The target is ribosome maturation factor RimP from Thermoproteaceae.

Target sequence: MLLGLCLTRSILDYRPVAFLKSWGPYAKLTAVSGRSMYVRVLEGPCVGVSREVALSLYPYYGWGRMEIEAEFGVEPANPPKAVRAVMRVPFGISEAVVRRQLEGFPLYEGSVALEYLEHVEFGEVVHVEPHPGAVLVHETRLRLVEIPVEDDAVVFRIG

Starting nanobody, numbered sequentially along the chain: QVQLVESGGRLVQTGGSLRLSCAASGDTSSIAATGWFRQAPGKEREFVAAIDWTGILTYYADSVAGRFTISRDNAKNTVALQMNSLKPEDTAIYYCAARVQRGHFTFTDYWGQGTQVTVSS

Folding the sequences together gives this model.
């Protein structure tokens, strides 16, 4: 299936999302390389993939004038529910804020954009159980860690 | 940390062929893509070709499509650019670039020092 980039000009551009009319609430997208990811399926302004999905599956995106329509395998999926997730978040961002924005989305380790007080802040997903791609749900044990960003140390609080 | 070393740049005649090589060292396990860029005197650096870590996904600038081929040598952790039907307009310093994945959405790009290709008439 040929899919292009679908820009919403919202935080959804930074989420693992495919904008499709069917395939259920979740799908597995597979690039020609065989690399795959779970995505949430939403209706959007166009049919296509978010910027996050494009870069995740086609990592040289943006190096040339790539107005990419690329081949994707698309199949319905039931990604596991996340049992636990650990996130590093900027000062002032509560668990309630994180859950309002990320519940229902697959979680992948690395940088994550969050809207807070009319600003976009960046946190980090540090760990996801059972594996990356698991969906944040209300049952997920979500732990937020306030840690100074230093080159050599990270301290986790267990709770 | 990734270090990139280009090799193979030299003087060739119009219509000739040349193969450039890019060797990556350091923490290479997180390289998601490797590419070639070039910069001619008085011009901006421009994209030439890219290949992903599997070696399956390739992309070329229109100016080199059909003449240049990017490939991966899995055994030696190197990427090559085969340049055929060379033209004087291909004269440039050629830079290897590696896009290193830090998270599923976060990347850092590393650059080599470049290798000179000169195509004479």
């Amino acid at each position: 299936m040929l899919l292009g980039l679908c820009l919403t000009r919202s935080i959804l551009d930074y989420r693992p999302v495919a904008f499709l009319k069917s395939w259920g609430p979740y799908a597995k997208l597979t690039a020609v390389s065989g690399r795959s990811m779970y995505v949430r399926v939403l209706e959007g302004p166009c049919v296509g993939v978010s910027r996050e999905v494009a870069l995740s599956l086609y990592p040289y995106y943006g190096w040339g004038r790539m107005e990419i329509e690329a081949e994707f395998g698309v199949e319905p999926a039931n990604p596991p529910k996340a049992v636990r997730a650990v996130m590093r978040v900027p000062f002032g961002i509560s668990e309630a804020v994180v859950r309002r924005q990320l519940e229902g989305f697959p979680l992948y380790e690395g940088s994550v954009a969050l809207e807070y007080l009319e600003h976009v802040e960046f946190g980090e997903v540090v760990h996801v159980e059972p594996h990356p791609g698991a969906v944040l749900v209300h049952e997920t044990r979500l732990r937020l860690v306030e840690i100074p960003v230093e080159d050599d140390a990270v301290v986790f609080r267990i709770g | 940390q990734v270090q990139l070393v280009e090799s193979g740049g030299r003087l060739v005649q119009t219509g000739g062929s040349l193969r450039l090589s890019c060797a990556a060292s350091g923490d290479t396990s997180s390289i998601a893509a490797t590419g070639w860029f070039r910069q001619a005197p008085g011009k901006e650096r421009e994209f030439v070709a890219a290949i992903d870590w599997t070696g399956i996904l390739t992309y070329y600038a229109d100016s080199v499509a059909g003449r240049f081929t990017i490939s991966r040598d899995n055994a030696k952790n190197t990427v090559a650019l085969q340049m055929n039907s060379l033209k004087p307009e291909d004269t440039a310093i050629y830079y290897c670039a590696a896009r290193v994945q830090r998270g599923h959405f976060t990347f850092t790009d590393y650059w080599g020092q470049g290798t000179q290709v000169t195509v004479s008439s």

All structures and binding outcomes here come from computation, and none has been measured.

## Design 1: A50F

The model output for A50F is impaired binding relative to the starting nanobody, our first template. Ala50, in the binder's CDR2, sits against the target's Tyr60 and Trp63, whereas the phenylalanine variant cannot be placed with confidence. A methyl group probably fills the space beside those two rings, leaving no room for a third. Ala50 stays.

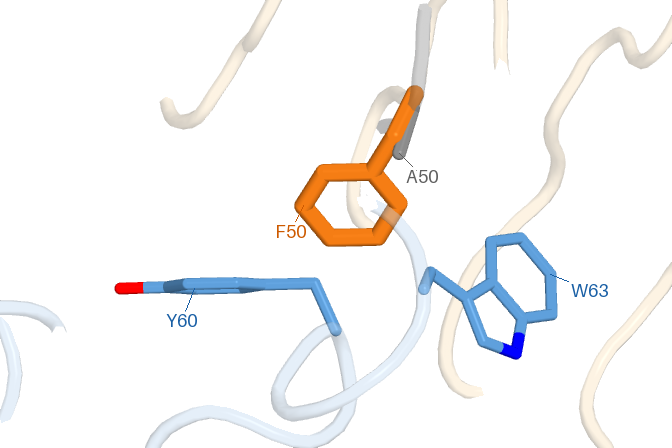
A50F beside target Tyr60 and Trp63, with the old side chain in gray, the new one in orange and the target's residues in blue. These views use one predicted model apiece and draw its polar contacts as dashes; the text follows the consensus of the predictions, so the two can differ.

## Design 2: A33Y+D52E+Y59E+F105L

Compared with the template, A33Y+D52E+Y59E+F105L is predicted to reduce affinity sharply. In the template, Ala33 of CDR1 touches target Tyr60 and Trp63, while Asp52 only grazes the target. The binder's Tyr59 lies against target Tyr60 and Met66 and hydrogen-bonds to the Arg65 backbone, and Phe105 of CDR3 meets target Tyr14, Glu52 and Leu55.

The variant has no reliable pose. Crowding at 33 and the loss of two aromatic rings are plausible causes, but the four mutations cannot be separated. The template is unchanged.

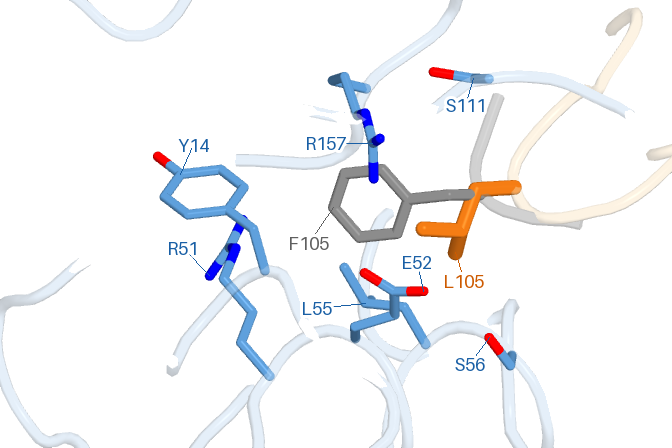
F105L among target residues including Tyr14, Glu52 and Leu55.

## Design 3: I51F+A97W

The I51F+A97W variant is predicted to bind far less tightly than the template. Ile51 in CDR2 hardly reaches target Tyr60, but Ala97, at the base of CDR3, directly contacts target Trp63. With no trustworthy pose, I can only suspect that the new indole takes space Trp63 needs, though Phe51 could also disturb the binder's own packing. Neither is kept.

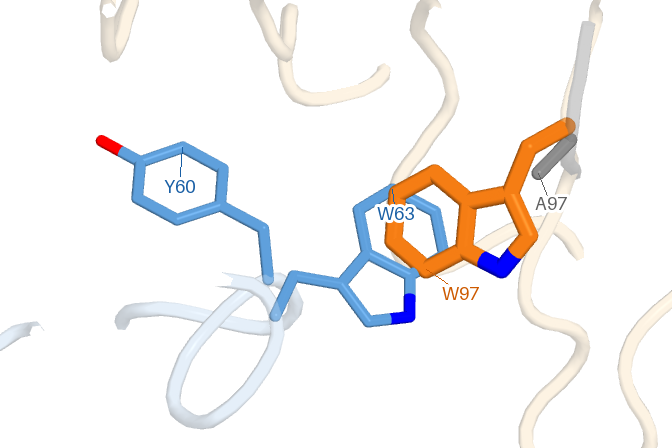
A97W near target Tyr60 and Trp63, with the variant laid onto the earlier design's pose.

## Design 4: T58W+R99H

With T58W+R99H, predicted affinity worsens greatly. Thr58 in CDR2 merely brushes target Tyr60. Arg99 in CDR3 does much more, hydrogen-bonding to the backbone of target Pro59 and Tyr61 while resting against Trp63. The variant does not dock convincingly. Histidine is probably too short to reproduce those bonds, although Trp58 may share the blame, and both are dropped.

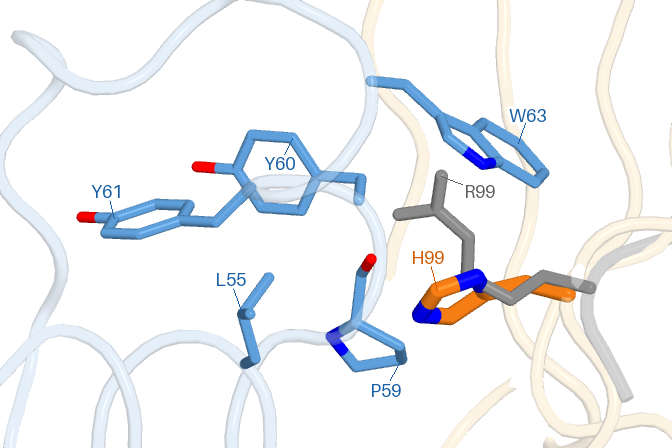
R99H beside target Pro59, Tyr61 and Trp63.

## Design 5: T34D+D52E+G103R+H104W

For T34D+D52E+G103R+H104W, the model gives improved binding. Position 34 in CDR1 remains in marginal contact with target Trp63. At binder position 52, glutamate is one methylene longer than aspartate and now settles against target Pro59 and Tyr60.

The larger changes are in CDR3. Gly103 only skimmed target Gly110, but Arg103 lies against it, forms a salt bridge with Glu124 and hydrogen-bonds to the Val125 backbone. His104 contacted target Tyr108 and hydrogen-bonded to target Glu52. Trp104 gives up that bond but spreads across the target's Arg35, Met37, Ser56, Tyr108 and Glu109, making backbone-to-backbone hydrogen bonds with Glu109 and Ser111. The binder's Phe105 also gains target Met37 and Tyr108.

A complementary charge and a broad ring seem well suited to this patch, though no single mutation can take the credit. This design becomes the template.

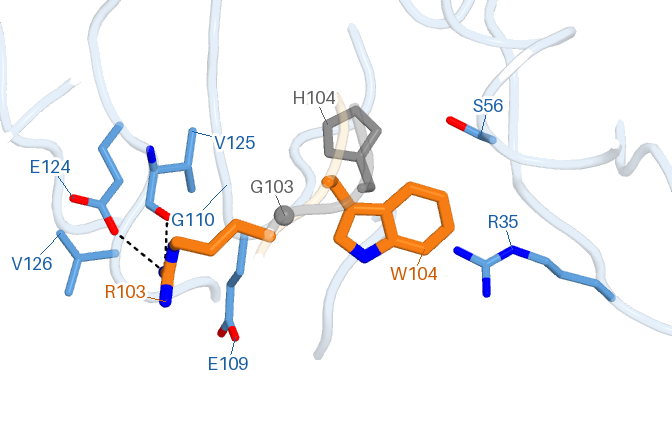
H104W and G103R with target Arg35, Ser56, Glu109, Gly110, Glu124 and Val125.

## Design 6: A33W+A50L+Y59V+R103N

Relative to the new template, A33W+A50L+Y59V+R103N is expected to weaken binding severely. It enlarges both alanines that face target Tyr60 and Trp63, removes the binder's Tyr59 ring from target Tyr60 and Met66, and takes away the charge that pairs with target Glu124. No credible pose emerges, and any of these changes could contribute. We keep the template.

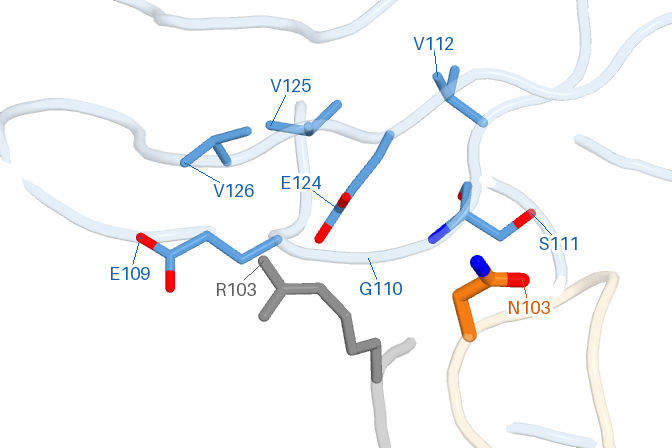
R103N near target Gly110, Glu124 and Val125, with the variant laid onto the earlier design's pose.

## Design 7: W104G

The complex with the W104G variant is modelled as less tight than the template's. Trp104's broad contacts and its backbone bonds to target Glu109 and Ser111 disappear, leaving a glycine that just grazes Gly110. The binder's Arg103 also loses its packing against target Gly110, while its Tyr59 picks up target Ile68.

Glycine could in principle make the same backbone bonds, so I infer that the indole both covers surface and holds the loop in position. Trp104 is retained.

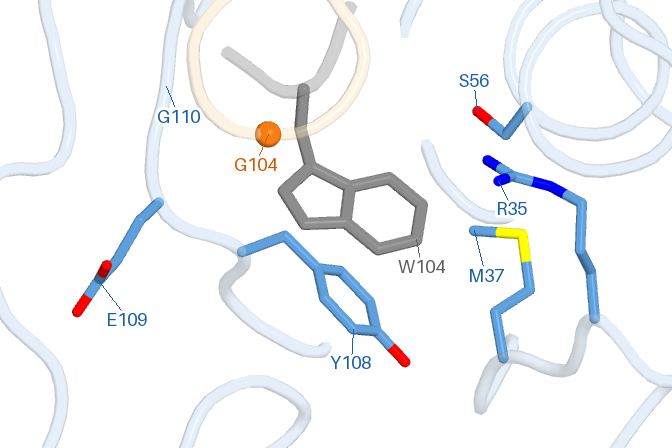
W104G with target Arg35, Met37, Ser56, Tyr108, Glu109 and Gly110.

## Design 8: R99S

R99S brings a steep fall in predicted affinity, and the variant cannot be positioned reliably. This time the loss of Arg99 is isolated. Serine likely has neither the reach to bond with the backbone of target Pro59 and Tyr61 nor the surface to cover Trp63, which fits the earlier histidine result. Arg99 stays.

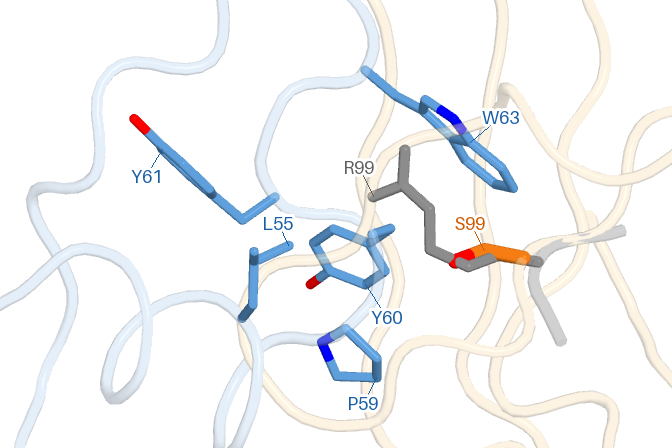
R99S near target Pro59, Tyr61 and Trp63, with the variant laid onto the earlier design's pose.

## Design 9: T106R

The model returns impaired binding for T106R. Thr106 in CDR3 lightly touches target Ser111, but the arginine finds no lasting partner and the pose shifts. The binder's Asp62 gains a salt bridge with target Arg65, while Arg103 loses its packing on target Gly110 and Trp104 loses target Arg35 and Met37. The long side chain appears to unsettle its CDR3 neighbors by more than the new bridge repays, so we keep threonine.

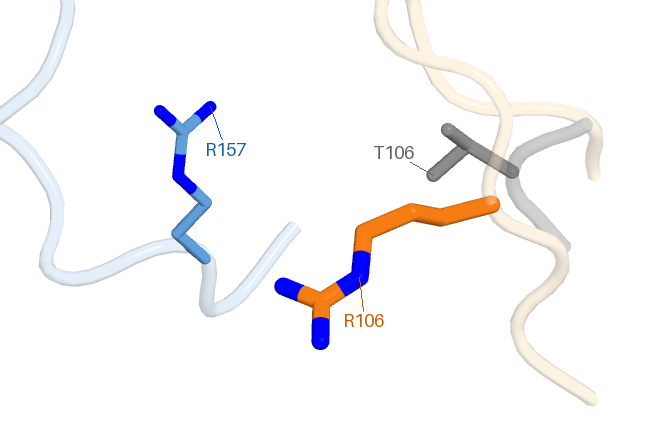
T106R near target Arg157, with the old binder laid onto the new pose.

## Design 10: A50L+W104R

Against the template, A50L+W104R is predicted to reduce affinity greatly, and no dependable pose is found. Leucine adds bulk beside target Tyr60 and Trp63, while a flexible, charged arginine replaces the indole lying over target Met37 and Tyr108. Both positions have already suffered from single substitutions, so both may contribute here. The template stands.

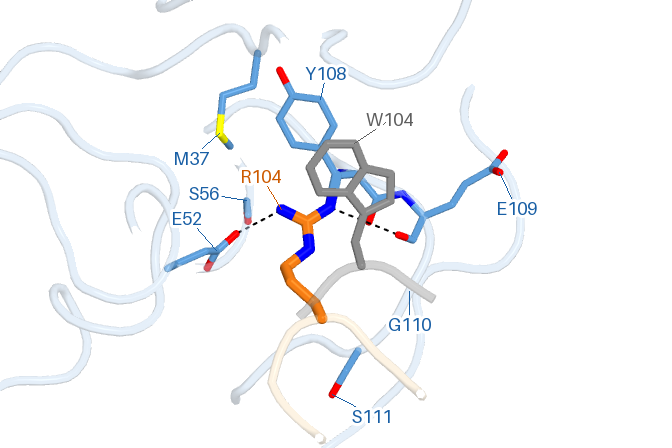
W104R with target residues including Met37, Ser56, Tyr108 and Glu109.

## Design 11: D34N

The D34N variant is computed to bind more tightly than the template. Both aspartate and asparagine at this CDR1 position make only glancing contact with target Trp63, so the contacts do not explain the gain. A neutral amide may be easier to accommodate than a carboxylate in a sheltered spot, but that is conjecture. Asn34 joins the template.

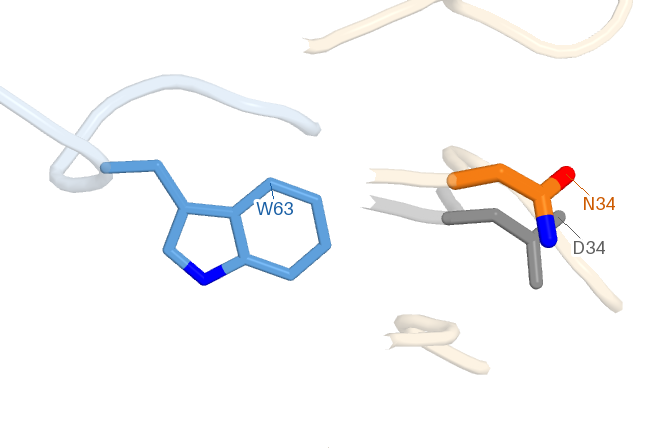
D34N beside target Trp63.

## Design 12: A33I+I56R+Y59R+R99N

Predicted affinity drops heavily with A33I+I56R+Y59R+R99N. In the template, Ala33 contacts target Pro59, Tyr60 and Trp63, Ile56 of CDR2 brushes target Val32 and Ser33, and Tyr59 leans on target Tyr60. Arg99 still holds the backbone of that target loop.

The variant has no convincing placement. Given R99S, losing Arg99 could be enough, so we learn little about the other three mutations. None is carried forward.

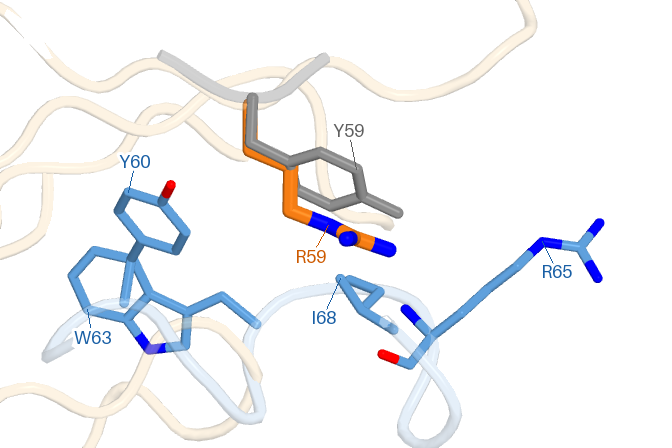
Y59R near target Tyr60, Trp63, Arg65 and Ile68, with the variant laid onto the earlier design's pose.

## Design 13: A50D+E52D

The computed result for A50D+E52D is severely impaired binding, with no reliable pose. Asp50 would put a charge where a methyl group meets target Tyr60 and Trp63, and shortening the binder's Glu52 would likely withdraw it from target Pro59 and Tyr60. The starting nanobody docked with Asp52, so I suspect position 50 more, where every replacement has been larger than alanine. The template is kept.

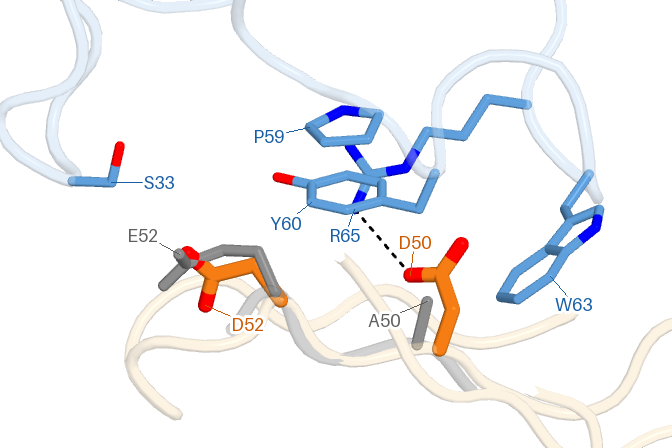
A50D and E52D with target Ser33, Pro59, Tyr60, Trp63 and Arg65.

## Design 14: L57V

Compared with the template, L57V is predicted to leave affinity about the same. Valine at this CDR2 position touches target Val32, Tyr58 and Tyr60, just as leucine does. The patch seems content with either aliphatic side chain, and without a gain the template keeps Leu57.

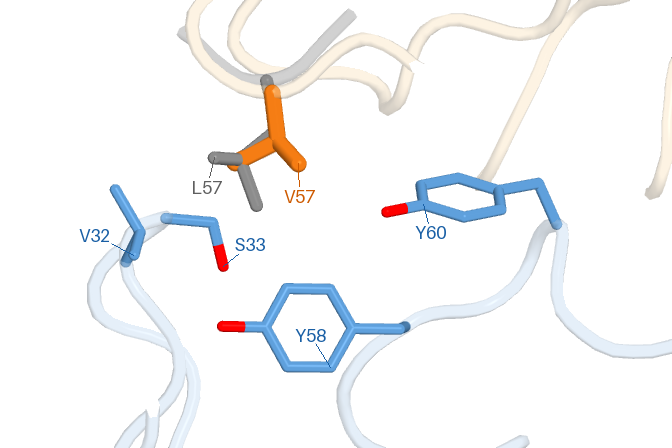
L57V with target Val32, Ser33, Tyr58 and Tyr60.

## Design 15: L57I+F105W

The L57I+F105W complex is expected to be much less tight than the template's. Ile57 keeps leucine's contacts and adds target Ser33. Phe105 lay against target Met37, Glu52, Tyr108 and Ser111, whereas Trp105 hydrogen-bonds to target Glu52 and the Ser111 backbone but leaves Met37 and Tyr108.

The binder's Trp104 loses its backbone bond to target Ser111, and target Pro59 trades the binder's Ala33 and Glu52 for Phe107. I suspect the larger ring displaces CDR3 at a cost its new hydrogen bonds cannot cover, though it is not tested alone. Neither mutation is adopted.

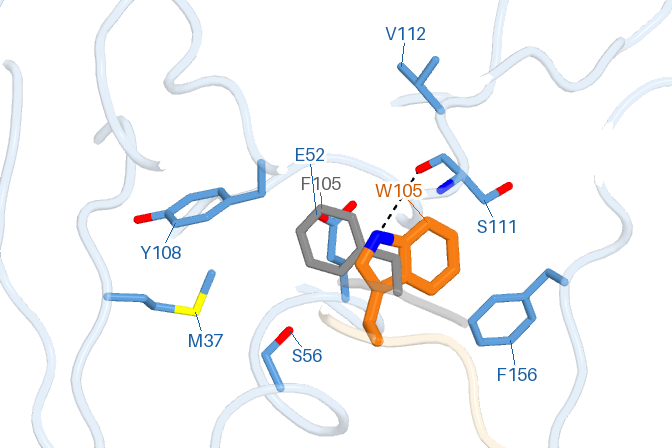
F105W with target residues including Met37, Glu52, Tyr108 and Ser111.

## Design 16: W53S+L57V

With W53S+L57V, predicted affinity improves. Neither tryptophan nor serine at CDR2 position 53 makes a persistent target contact. Val57 keeps target Val32, Tyr58 and Tyr60 and adds Ser33, which the binder's Glu52 and Ile56 now also contact, while Trp104 loses target Arg35.

Since L57V alone was about neutral, the gain points to W53S, by itself or together with valine. Removing the bulky ring may let CDR2 settle closer to target Ser33. Both mutations are kept.

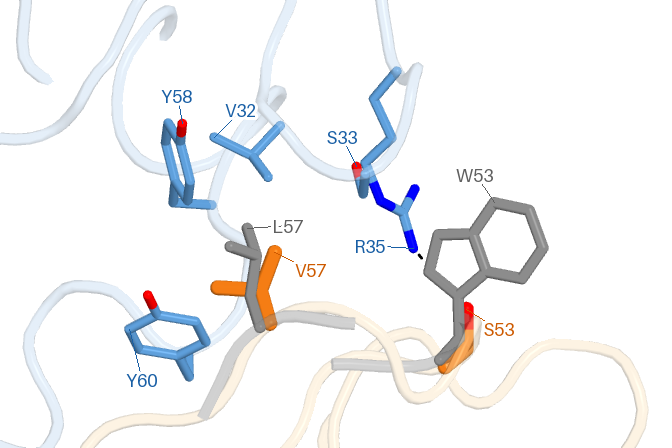
L57V and W53S with target Val32, Ser33, Arg35, Tyr58 and Tyr60.

## The resulting nanobody

Design 16 is the best overall, carrying T34N+D52E+W53S+L57V+G103R+H104W relative to the start. It is predicted to bind far better than the starting nanobody, though its modelled interface is only moderately confident.

Final sequence: QVQLVESGGRLVQTGGSLRLSCAASGDTSSIAANGWFRQAPGKEREFVAAIESTGIVTYYADSVAGRFTISRDNAKNTVALQMNSLKPEDTAIYYCAARVQRRWFTFTDYWGQGTQVTVSS

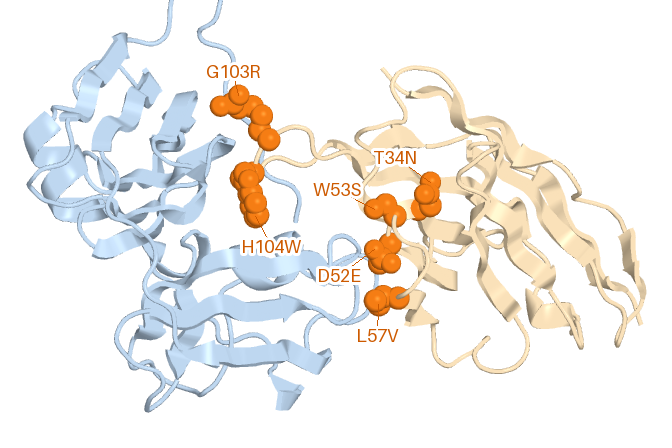
The whole final complex, with the target in pale blue, the binder in pale orange and side chains that differ from the start as orange spheres.

## What this target wants

The predictions favor a close fit around the target loop from Pro59 to Trp63. Binder positions 33, 50 and 97 do best as alanine, with framework Phe37 and Phe47 also against target Trp63 and Asp109 hydrogen-bonding to it. Arg99 appears to need its long reach to that loop's backbone. Nearby, the favored binder has a neutral Asn34, Glu52, a small residue at 53, an aliphatic one at 57 and Tyr59 against target Tyr60.

In the rest of CDR3, the predictions favor Arg103 paired with target Glu124, Trp104 and Phe105 covering target Met37 and Tyr108, and a compact Thr106 bonded to the target's Ser111 backbone.

They argue against bulk or charge at binder position 50, shortening Arg99, removing the Trp104 ring and placing arginine at 106. Larger residues at 33, 97 and 105 also look unfavorable, though these were tried only in combination. New hydrogen bonds and salt bridges seem a poor bargain when they displace existing packing.